# Mutating an antibody Fv against an Aeribacillus CBS domain-containing protein

The target is a CBS domain-containing protein from Aeribacillus, or possibly one domain of it: MKKVKEIMSTNCIFCTPLENVFEAAVKMKESNADAVLIVENDQLAGIITDRDLVTKGIAEKRPGSTKITDVMNGDVVTITPDASAEDAAEMLAAHHIHHLPVVEDGKVVGIITERCFT

The starting antibody Fv is: VH: EVQLVQSGAEVKKPGASVKVSCKASGYTDTSHEDHWVRQAPGQGLEWIGGIVVRFSVPKYRQKFQGRVTMTADTSTSTVYMELSSLRSEDTAVYYCARQIFESGRKGFSYYLDVWGQGTLVTVSS VL: DVQVTQSPSSLSASVGDRVTITCRSSQSLLNKHGINYLSWYLHKPGKAPQLLIYEASNRASGVPDRFSGSGSGTDFTLTISSLQPEDFATYYCMQGLSRPFTFGQGTKVEIK

Predicted complex (target, then binder):
Amino acid sequence: MKKVKEIMSTNCIFCTPLENVFEAAVKMKESNADAVLIVENDQLAGIITDRDLVTKGIAEKRPGSTKITDVMNGDVVTITPDASAEDAAEMLAAHHIHHLPVVEDGKVVGIITERCFT
Amino acid sequence: EVQLVQSGAEVKKPGASVKVSCKASGYTDTSHEDHWVRQAPGQGLEWIGGIVVRFSVPKYRQKFQGRVTMTADTSTSTVYMELSSLRSEDTAVYYCARQIFESGRKGFSYYLDVWGQGTLVTVSS
Amino acid sequence: DVQVTQSPSSLSASVGDRVTITCRSSQSLLNKHGINYLSWYLHKPGKAPQLLIYEASNRASGVPDRFSGSGSGTDFTLTISSLQPEDFATYYCMQGLSRPFTFGQGTKVEIK
């Protein structure tokens, strides 16, 4: 039975809470990524997806200078690297999410996405 | 709302296999987990296993591991449970049941929201 | 495995009576988010089971107000405040904390 650490991506893109929506979008563009993790003092503070930028940013007529913390999801569901791949699948489905950060001792070590199950 | 409609009753000999279908109608997305529960005559309810339909990822009760296979066909909104190496004690009514994962929740629990009508499987020599 | 035990195994009551059924778990069913992994079901012969209560105390859609759930951790109660003719059935609690998910042995409620 595979564990999360065996299927997760370690290519994680980060912002701090002091950055804005434009800076998050640039990092997504430059890294060909669809999500950015917000980290403060090595602790996961939130996640923002390209969908969040559209629905919570542009659709709300918010400028690129908008604080990332005003747009991000701060109630981040996470999983540990020693958890089962099946538990990760359940969490993605149960929480209606496409990005599940992997956290060990408060630090981000990876991310689970749809691609991890193909 | 969502209704689960199961395939019809089956009569099987010991050692055979049975495959029960469970087709969803109404609103159907893939944000759910489908489960199989059985009730043998005079007995209570027994969980067999479940499948996360979005990823087609099953989990089985240990006692059925190696004899049960659960699959999902999202194009037809149907899940299947196949039980092999049947014994007389496998005679039971088999139910499919669905947990629909509500969006916007921070945490969740496991409960079986919608149930199929049941499929009687009789195993006799 | 987490075991759940119901009490009583059966009872007889009259229409209008208040009925209580208890479910005790071998482990706490309370998770880190304050959610109890305990649900209650009604089952009549020849019918599908019906969800009554989820997360210990939340009434499922379409379930009459006379049904209520209470308790937390290891001790849970289903209460029917005023028993109706359609309520005689077998009732089951289920723990959803850990696999395998397990049901209580059932409580048969019969009308006198």

All structures and outcomes here are computational predictions, and none comes from an assay. Antibody residues carry the prefix H: (heavy) or L: (light), while unprefixed residues such as H96 and L92 belong to the target. Numbering is sequential along each chain.

## The site

The Fv sits on a helical stretch where acidic E86, D87 and E90 lie beside nonpolar A89, L92, A93 and A94. After H95 comes a loop bearing H96, I97 and H98. Helical E114 and F117, along with D75 in another loop, complete the site. The heavy-chain CDRs supply most of the starting contacts, and CDR-L3 reaches E90.

Each step is compared with the parent sequence, the best design up to that point.

## Step 1: H:S31N

In CDR-H1, H:S31 hydrogen-bonds to H96. Replacing it with asparagine is predicted to be helpful, and H:S31N enters the parent sequence.

H:N31 keeps the hydrogen bond and also rests against A93 and H96. The longer side chain probably covers more surface while still offering histidine a polar partner.

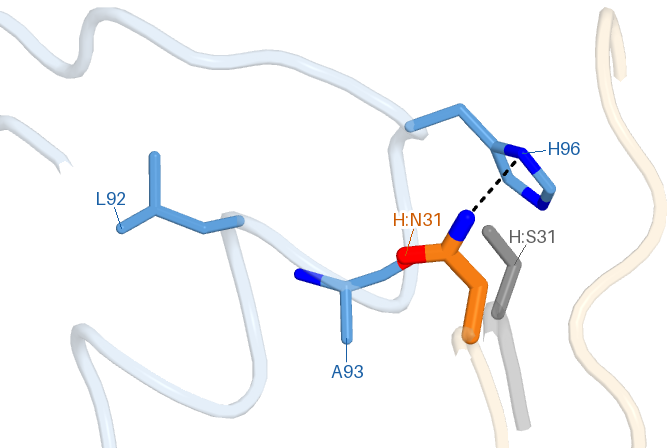
H:S31N is shown near L92, A93 and H96, with the old side chain gray, the new one orange and target residues blue. Throughout, dashed lines are the polar contacts of just the one model drawn; only those that persist from model to model count as bonds in the text.

## Step 2: H:F55V and H:F101S

Two aromatic rings give way to smaller groups. H:F55 in CDR-H2 lies against A89, L92, E114 and F117, while H:F101 in CDR-H3 covers A93 and A94 and makes a backbone hydrogen bond to H96.

The variant ranks far lower and is dropped. It has no reliably predicted position on the target. Lost nonpolar packing is a likely cause, though the effects of the two mutations cannot be separated.

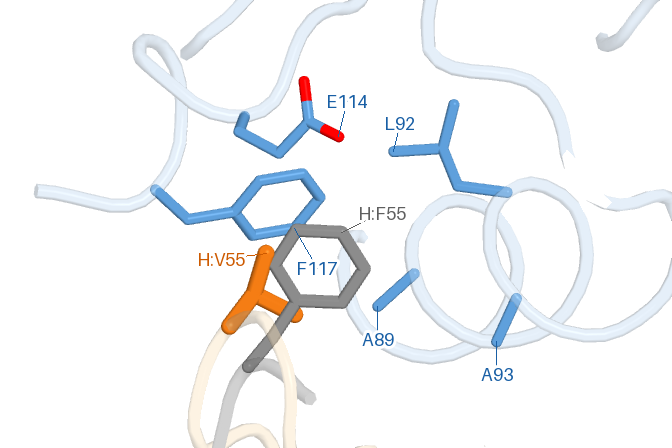
H:F55V is shown with A89, L92, A93, E114 and F117.

## Step 3: H:N31R, H:F101M and L:R99G

H:N31 contacts A93 and H96, H:F101 sits over A93 and A94, and L:R99 in CDR-L3 forms a salt bridge with E90. With arginine, methionine and glycine in their places, the Fv is expected to be a much weaker binder, so the parent sequence stays.

The modelled complex is too uncertain to inspect. Crowding near H96, loss of a flat ring and removal of a countercharge for E90 could each contribute.

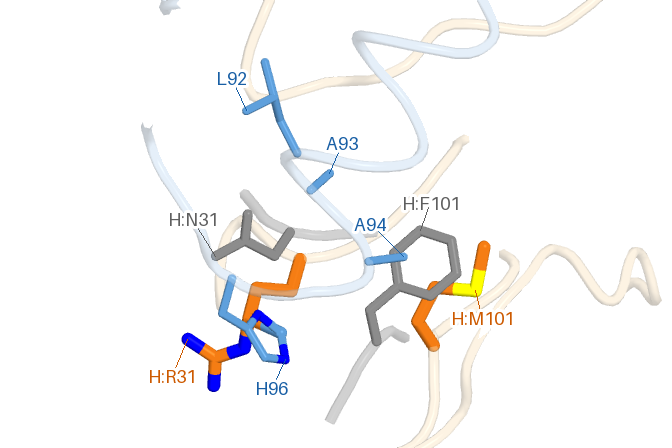
H:N31R and H:F101M appear beside L92, A93, A94 and H96.

## Step 4: H:R54M

H:R54 in CDR-H2 hydrogen-bonds to H98 and to the backbone of L92 and I97. It also leans on L92 and forms a salt bridge with E114. Methionine here is predicted to be very harmful and is not kept.

No dependable pose emerges, but this single mutation isolates the position. Methionine has length without charge or side-chain hydrogen-bond donors, which suggests that arginine's guanidinium group is what suits this spot.

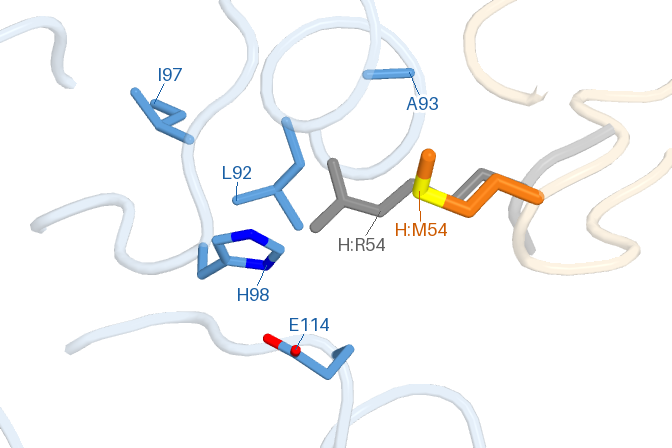
H:R54M is drawn with L92, A93, I97, H98 and E114.

## Step 5: H:N31D, H:S103K and H:Y110R

H:N31 meets A93 and H96. In CDR-H3, H:S103 touches H96 and makes a backbone hydrogen bond to it, while H:Y110 lies against E90 and hydrogen-bonds to it. Making all three residues charged gives a variant that ranks far higher and becomes the parent sequence.

H:D31 retains the asparagine's contacts, H:K103 rests on H96 without the backbone bond, and H:R110 only grazes E90. Elsewhere, H:V52 gains contact with A89 and H:F108 with E90, while H:K59 loses its salt bridge to D87. These contacts do not readily explain so large a gain. Added positive charge may suit the acidic site, but no single mutation can take the credit.

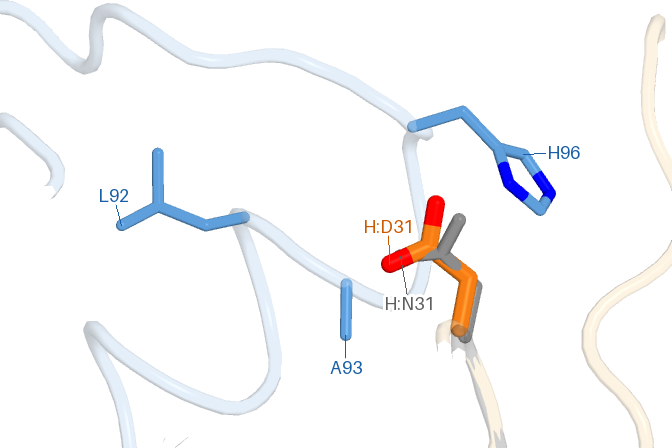
H:N31D is shown beside L92, A93 and H96.

## Step 6: H:D31E, H:R54N and H:V57E

This step lengthens H:D31 beside A93 and H96, shortens H:R54 within its polar network, and puts an acid in place of CDR-H2's H:V57, which touches E86, A89 and F117. The combination ranks far below the parent sequence and is discarded.

Its placement on the target is uncertain. Asparagine is probably too short to replace the arginine's bonds, and a glutamate near E86 may be repelled.

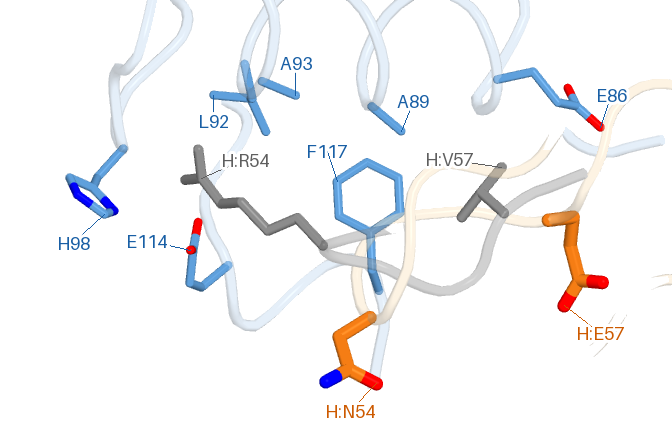
H:R54N and H:V57E are laid onto the earlier design's pose, near E86, A89, L92, A93, H98, E114 and F117.

## Step 7: H:E33I and H:G107S

H:E33 in CDR-H1 holds a negative charge close to E90, and H:G107 in CDR-H3 just brushes H95. With isoleucine and serine there, the Fv is expected to be a stronger binder. Both mutations are carried forward.

H:I33 now packs against E90, H:S107 makes no lasting target contact, and H:R54 loses its packing against L92. The likeliest benefit is the exchange of charge repulsion for contact, since glutamate has a nonpolar stem that isoleucine can rest on. An indirect contribution from serine remains possible.

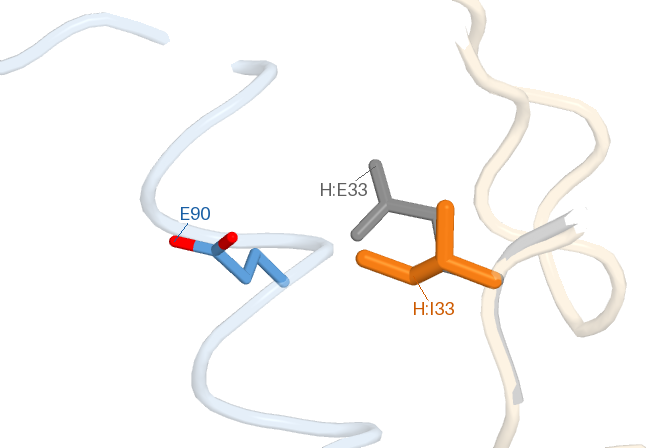
H:E33I is shown next to E90.

## Step 8: H:V57N and H:F101R

Polar side chains replace H:V57, which meets E86, A89 and F117, and H:F101, which covers A93 and A94. The pair is predicted to be strongly harmful, leaving the parent sequence unchanged.

H:N57 keeps only A89, and H:R101 makes glancing contact with A94 and H96. H:R54 regains packing against L92 but loses its hydrogen bonds to H98 and the L92 backbone, and H:K103 leaves H96. Although H:I33 picks up A93 and A94, the new polar groups seem poorly matched to these largely nonpolar patches.

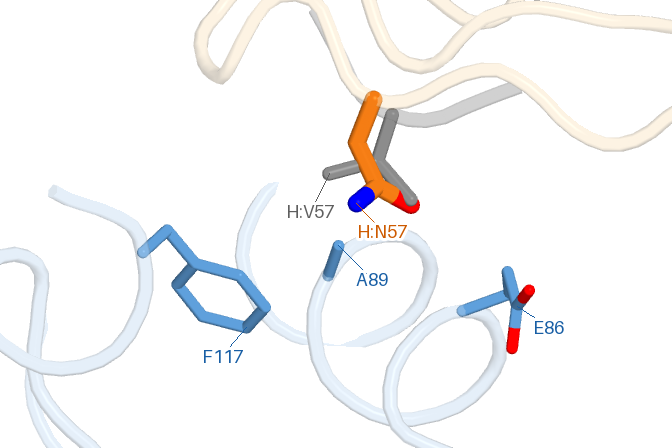
H:V57N appears with E86, A89 and F117.

## Step 9: H:D31N, H:F108P and L:N31D

H:D31, beside A93 and H96, returns to asparagine. Proline replaces H:F108, which reaches E90, A94 and H95 from CDR-H3, and aspartate replaces L:N31, a CDR-L1 residue without stable target contact. The variant ranks about level with the parent sequence, which is retained.

H:N31 makes the same contacts as aspartate, and L:D31 stays off the target. H:P108 touches E90, M91 and A94. E90 gains H:Q99 and H:F101 as partners but loses H:V52, while H:K106 forms a salt bridge to D75 and H:F101 loses its backbone bond to H96. The gains and losses plausibly cancel.

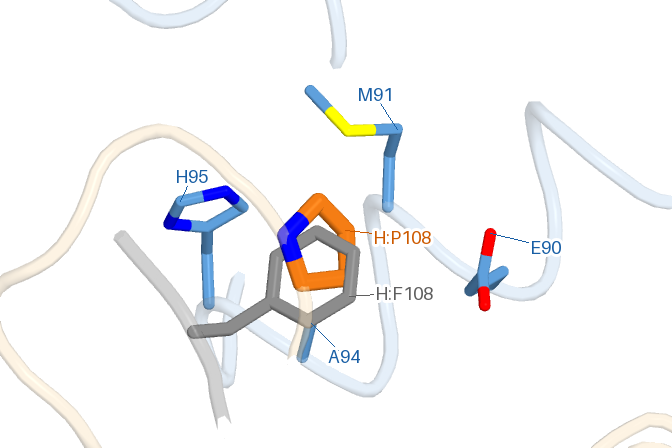
H:F108P is drawn with E90, M91, A94 and H95.

## Step 10: H:I33L and L:R99L

Leucine replaces two partners of E90: H:I33, which rests against it, and L:R99, which pairs with its charge. The result is expected to be a weaker binder and is set aside.

H:L33 scarcely reaches E90, and L:L99 has no persistent target contact. H:K59 forms salt bridges with D87 and E90, while H:V57 loses F117. The lysine apparently cannot make up for the lost arginine pairing and looser packing, though either mutation could be responsible.

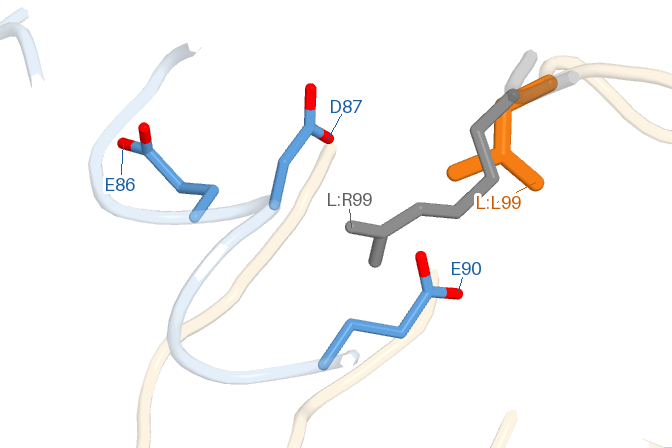
L:R99L is shown with E86, D87 and E90.

## Step 11: H:K59V and H:F108P

Valine replaces H:K59 in CDR-H2, which only skims E86 and D87. Proline again replaces H:F108 over E90, A94 and H95. Together they are predicted to be harmless but bring no clear gain, and neither is adopted.

H:V59 settles against E86, and H:P108 again trades H95 for M91. The surrounding shifts of step 9 recur, and H:K103 also loses H96. This repetition suggests that proline supports an alternative, comparably good arrangement of CDR-H3.

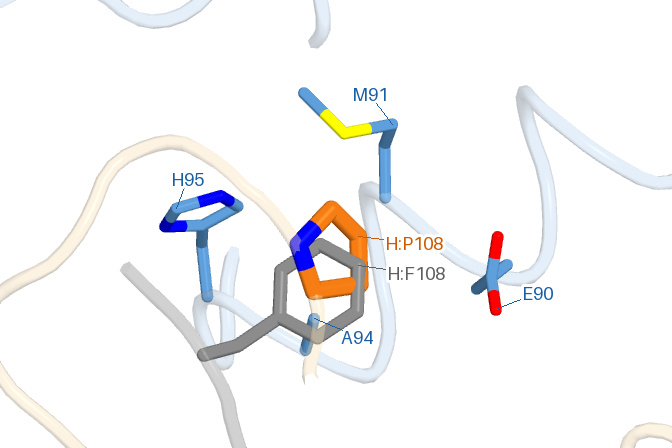
H:F108P appears alongside E90, M91, A94 and H95.

## Step 12: H:R54L, H:K59E and H:K106Q

Three positive residues change. H:R54 bonds to L92, I97, H98 and E114, whereas H:K59 lightly touches E86 and D87, and H:K106 in CDR-H3 hardly reaches D75 and H95. This variant ranks much lower and is not carried forward.

H:L54 retains only a faint contact with H98, H:E59 lies against E86, and H:Q106 brushes H95. H:Q99 and H:R110 gain polar bonds to E90, but H:D31 loses A93 and H:V52 loses E90. Loss of the arginine network is a likely cause, consistent with step 4, and a more negative binder may also suit this acidic surface less well.

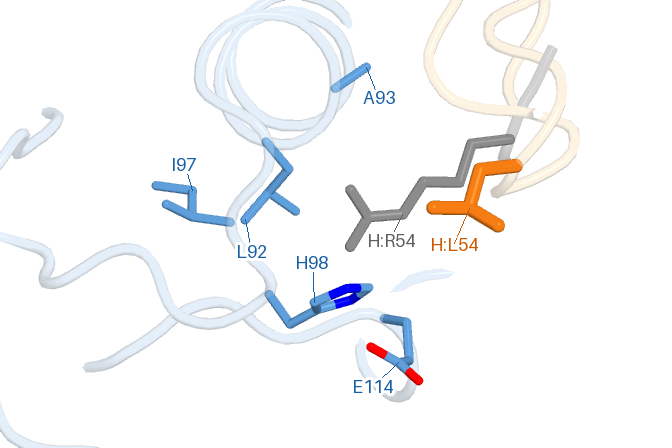
H:R54L is shown among L92, A93, I97, H98 and E114.

## Step 13: H:V52F

H:V52 in CDR-H2 sits against A89 and E90. Enlarging it to phenylalanine is predicted to be very harmful, so valine stays.

H:F52 reaches E86 as well as A89 and E90, and H:R54, H:F101 and H:F108 also gain packing. However, H:I33 loses E90, H:V57 loses A89, and H:F101 loses its backbone bond to H96. The ring may act as a wedge, making contacts of its own while disturbing the fit of its neighbors.

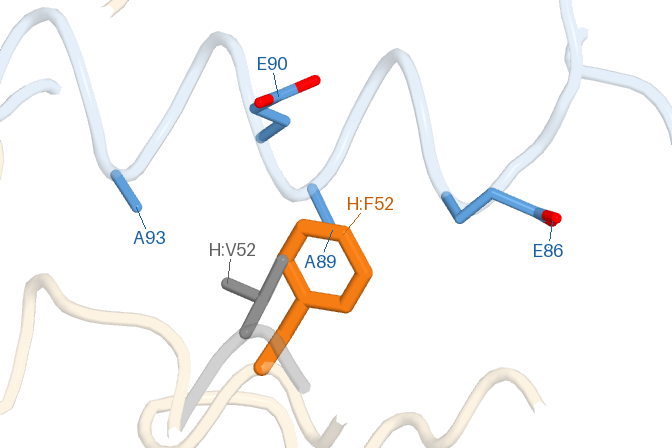
H:V52F is drawn beside E86, A89, E90 and A93.

## Step 14: H:D29P, H:V52I and H:F101Y

Proline replaces H:D29 in CDR-H1, which is marginally in contact with H96. H:V52, on A89 and E90, grows by one carbon, and H:F101, on A93 and A94, gains a hydroxyl. A much weaker binder is expected, and the parent sequence stands.

H:P29 has no consistent target contact, and H:I52 adds E86. H:Y101 hydrogen-bonds to E90 and packs against E90 and A94, giving up A93 and the backbone bond to H96. H:F108 loses H95, while H:R110 pairs with E90 and H:K59 touches M1. Extra bulk at H:52 or a displaced ring may be responsible, and proline could also reshape CDR-H1.

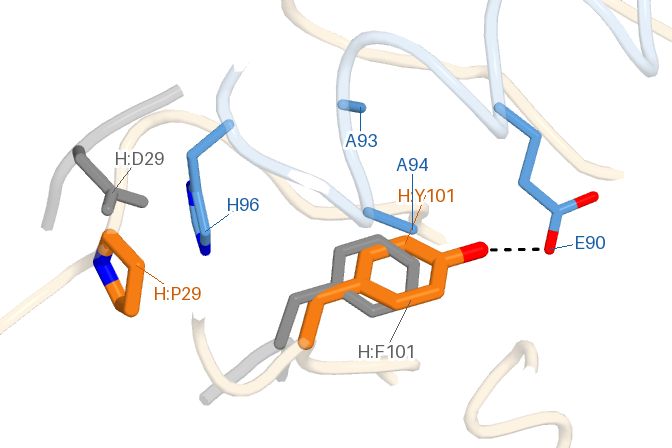
H:F101Y and H:D29P are shown with E90, A93, A94 and H96.

## Step 15: H:R54N and H:F55E

Asparagine replaces H:R54, the polar partner of L92, I97, H98 and E114. Glutamate replaces H:F55 against A89, L92, E114 and F117. The pair ranks far lower and is rejected.

The prediction yields no trustworthy arrangement of the complex. The mutations probably remove both the arginine's bonds and the ring's packing, and may bring a negative charge close to E114.

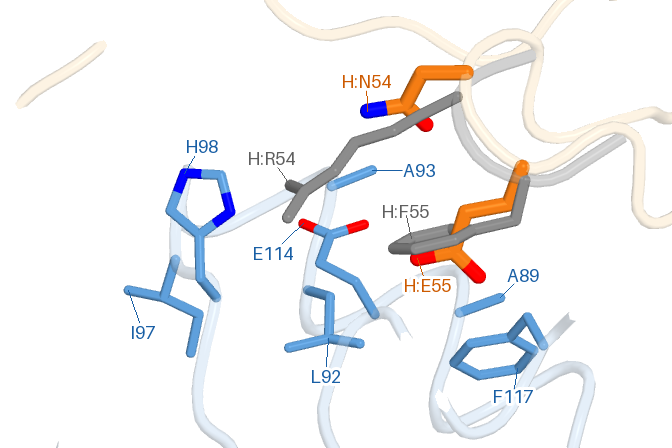
H:F55E and H:R54N are laid onto the earlier design's pose, near A89, L92, A93, I97, H98, E114 and F117.

## The final design

The best design is the parent sequence from step 7: VH: EVQLVQSGAEVKKPGASVKVSCKASGYTDTDHIDHWVRQAPGQGLEWIGGIVVRFSVPKYRQKFQGRVTMTADTSTSTVYMELSSLRSEDTAVYYCARQIFEKGRKSFSRYLDVWGQGTLVTVSS VL: DVQVTQSPSSLSASVGDRVTITCRSSQSLLNKHGINYLSWYLHKPGKAPQLLIYEASNRASGVPDRFSGSGSGTDFTLTISSLQPEDFATYYCMQGLSRPFTFGQGTKVEIK

It differs from the start by H:S31D, H:E33I, H:S103K, H:G107S and H:Y110R. It ranks far higher than the starting Fv, and its interface is predicted with confidence.

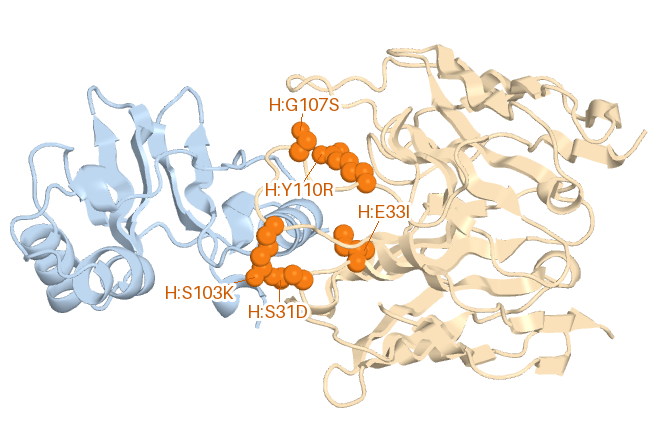
The whole final complex is shown with the target pale blue, the binder pale orange and side chains that differ from the start as orange spheres.

## What this target wants from a binder

The predictions favor arginine at H:54, where it pairs with E114 and hydrogen-bonds to H98 and the target backbone. Every variant lacking it ranks far lower. Around it they favor nonpolar packing, with phenylalanine at H:55 and H:101 and compact valine at H:52 and H:57. Among these, only H:54 and H:52 are tested alone, so the other preferences are less certain.

Near E90, the favored design has isoleucine rather than an acid at H:33, and a salt-bridging arginine at L:99. Beside H96, asparagine or aspartate at H:31 offers both packing and a hydrogen bond. H:K103 and H:R110 are favored as part of a set with H:D31, while H:59 and H:108 appear more permissive, accepting valine and proline respectively.

The predictions argue against extra bulk at H:52, small or polar replacements for the rings at H:55 and H:101, and new negative charges facing E86, E90 or E114. They favor added contacts that leave the neighboring packing and the H:R54 network largely intact.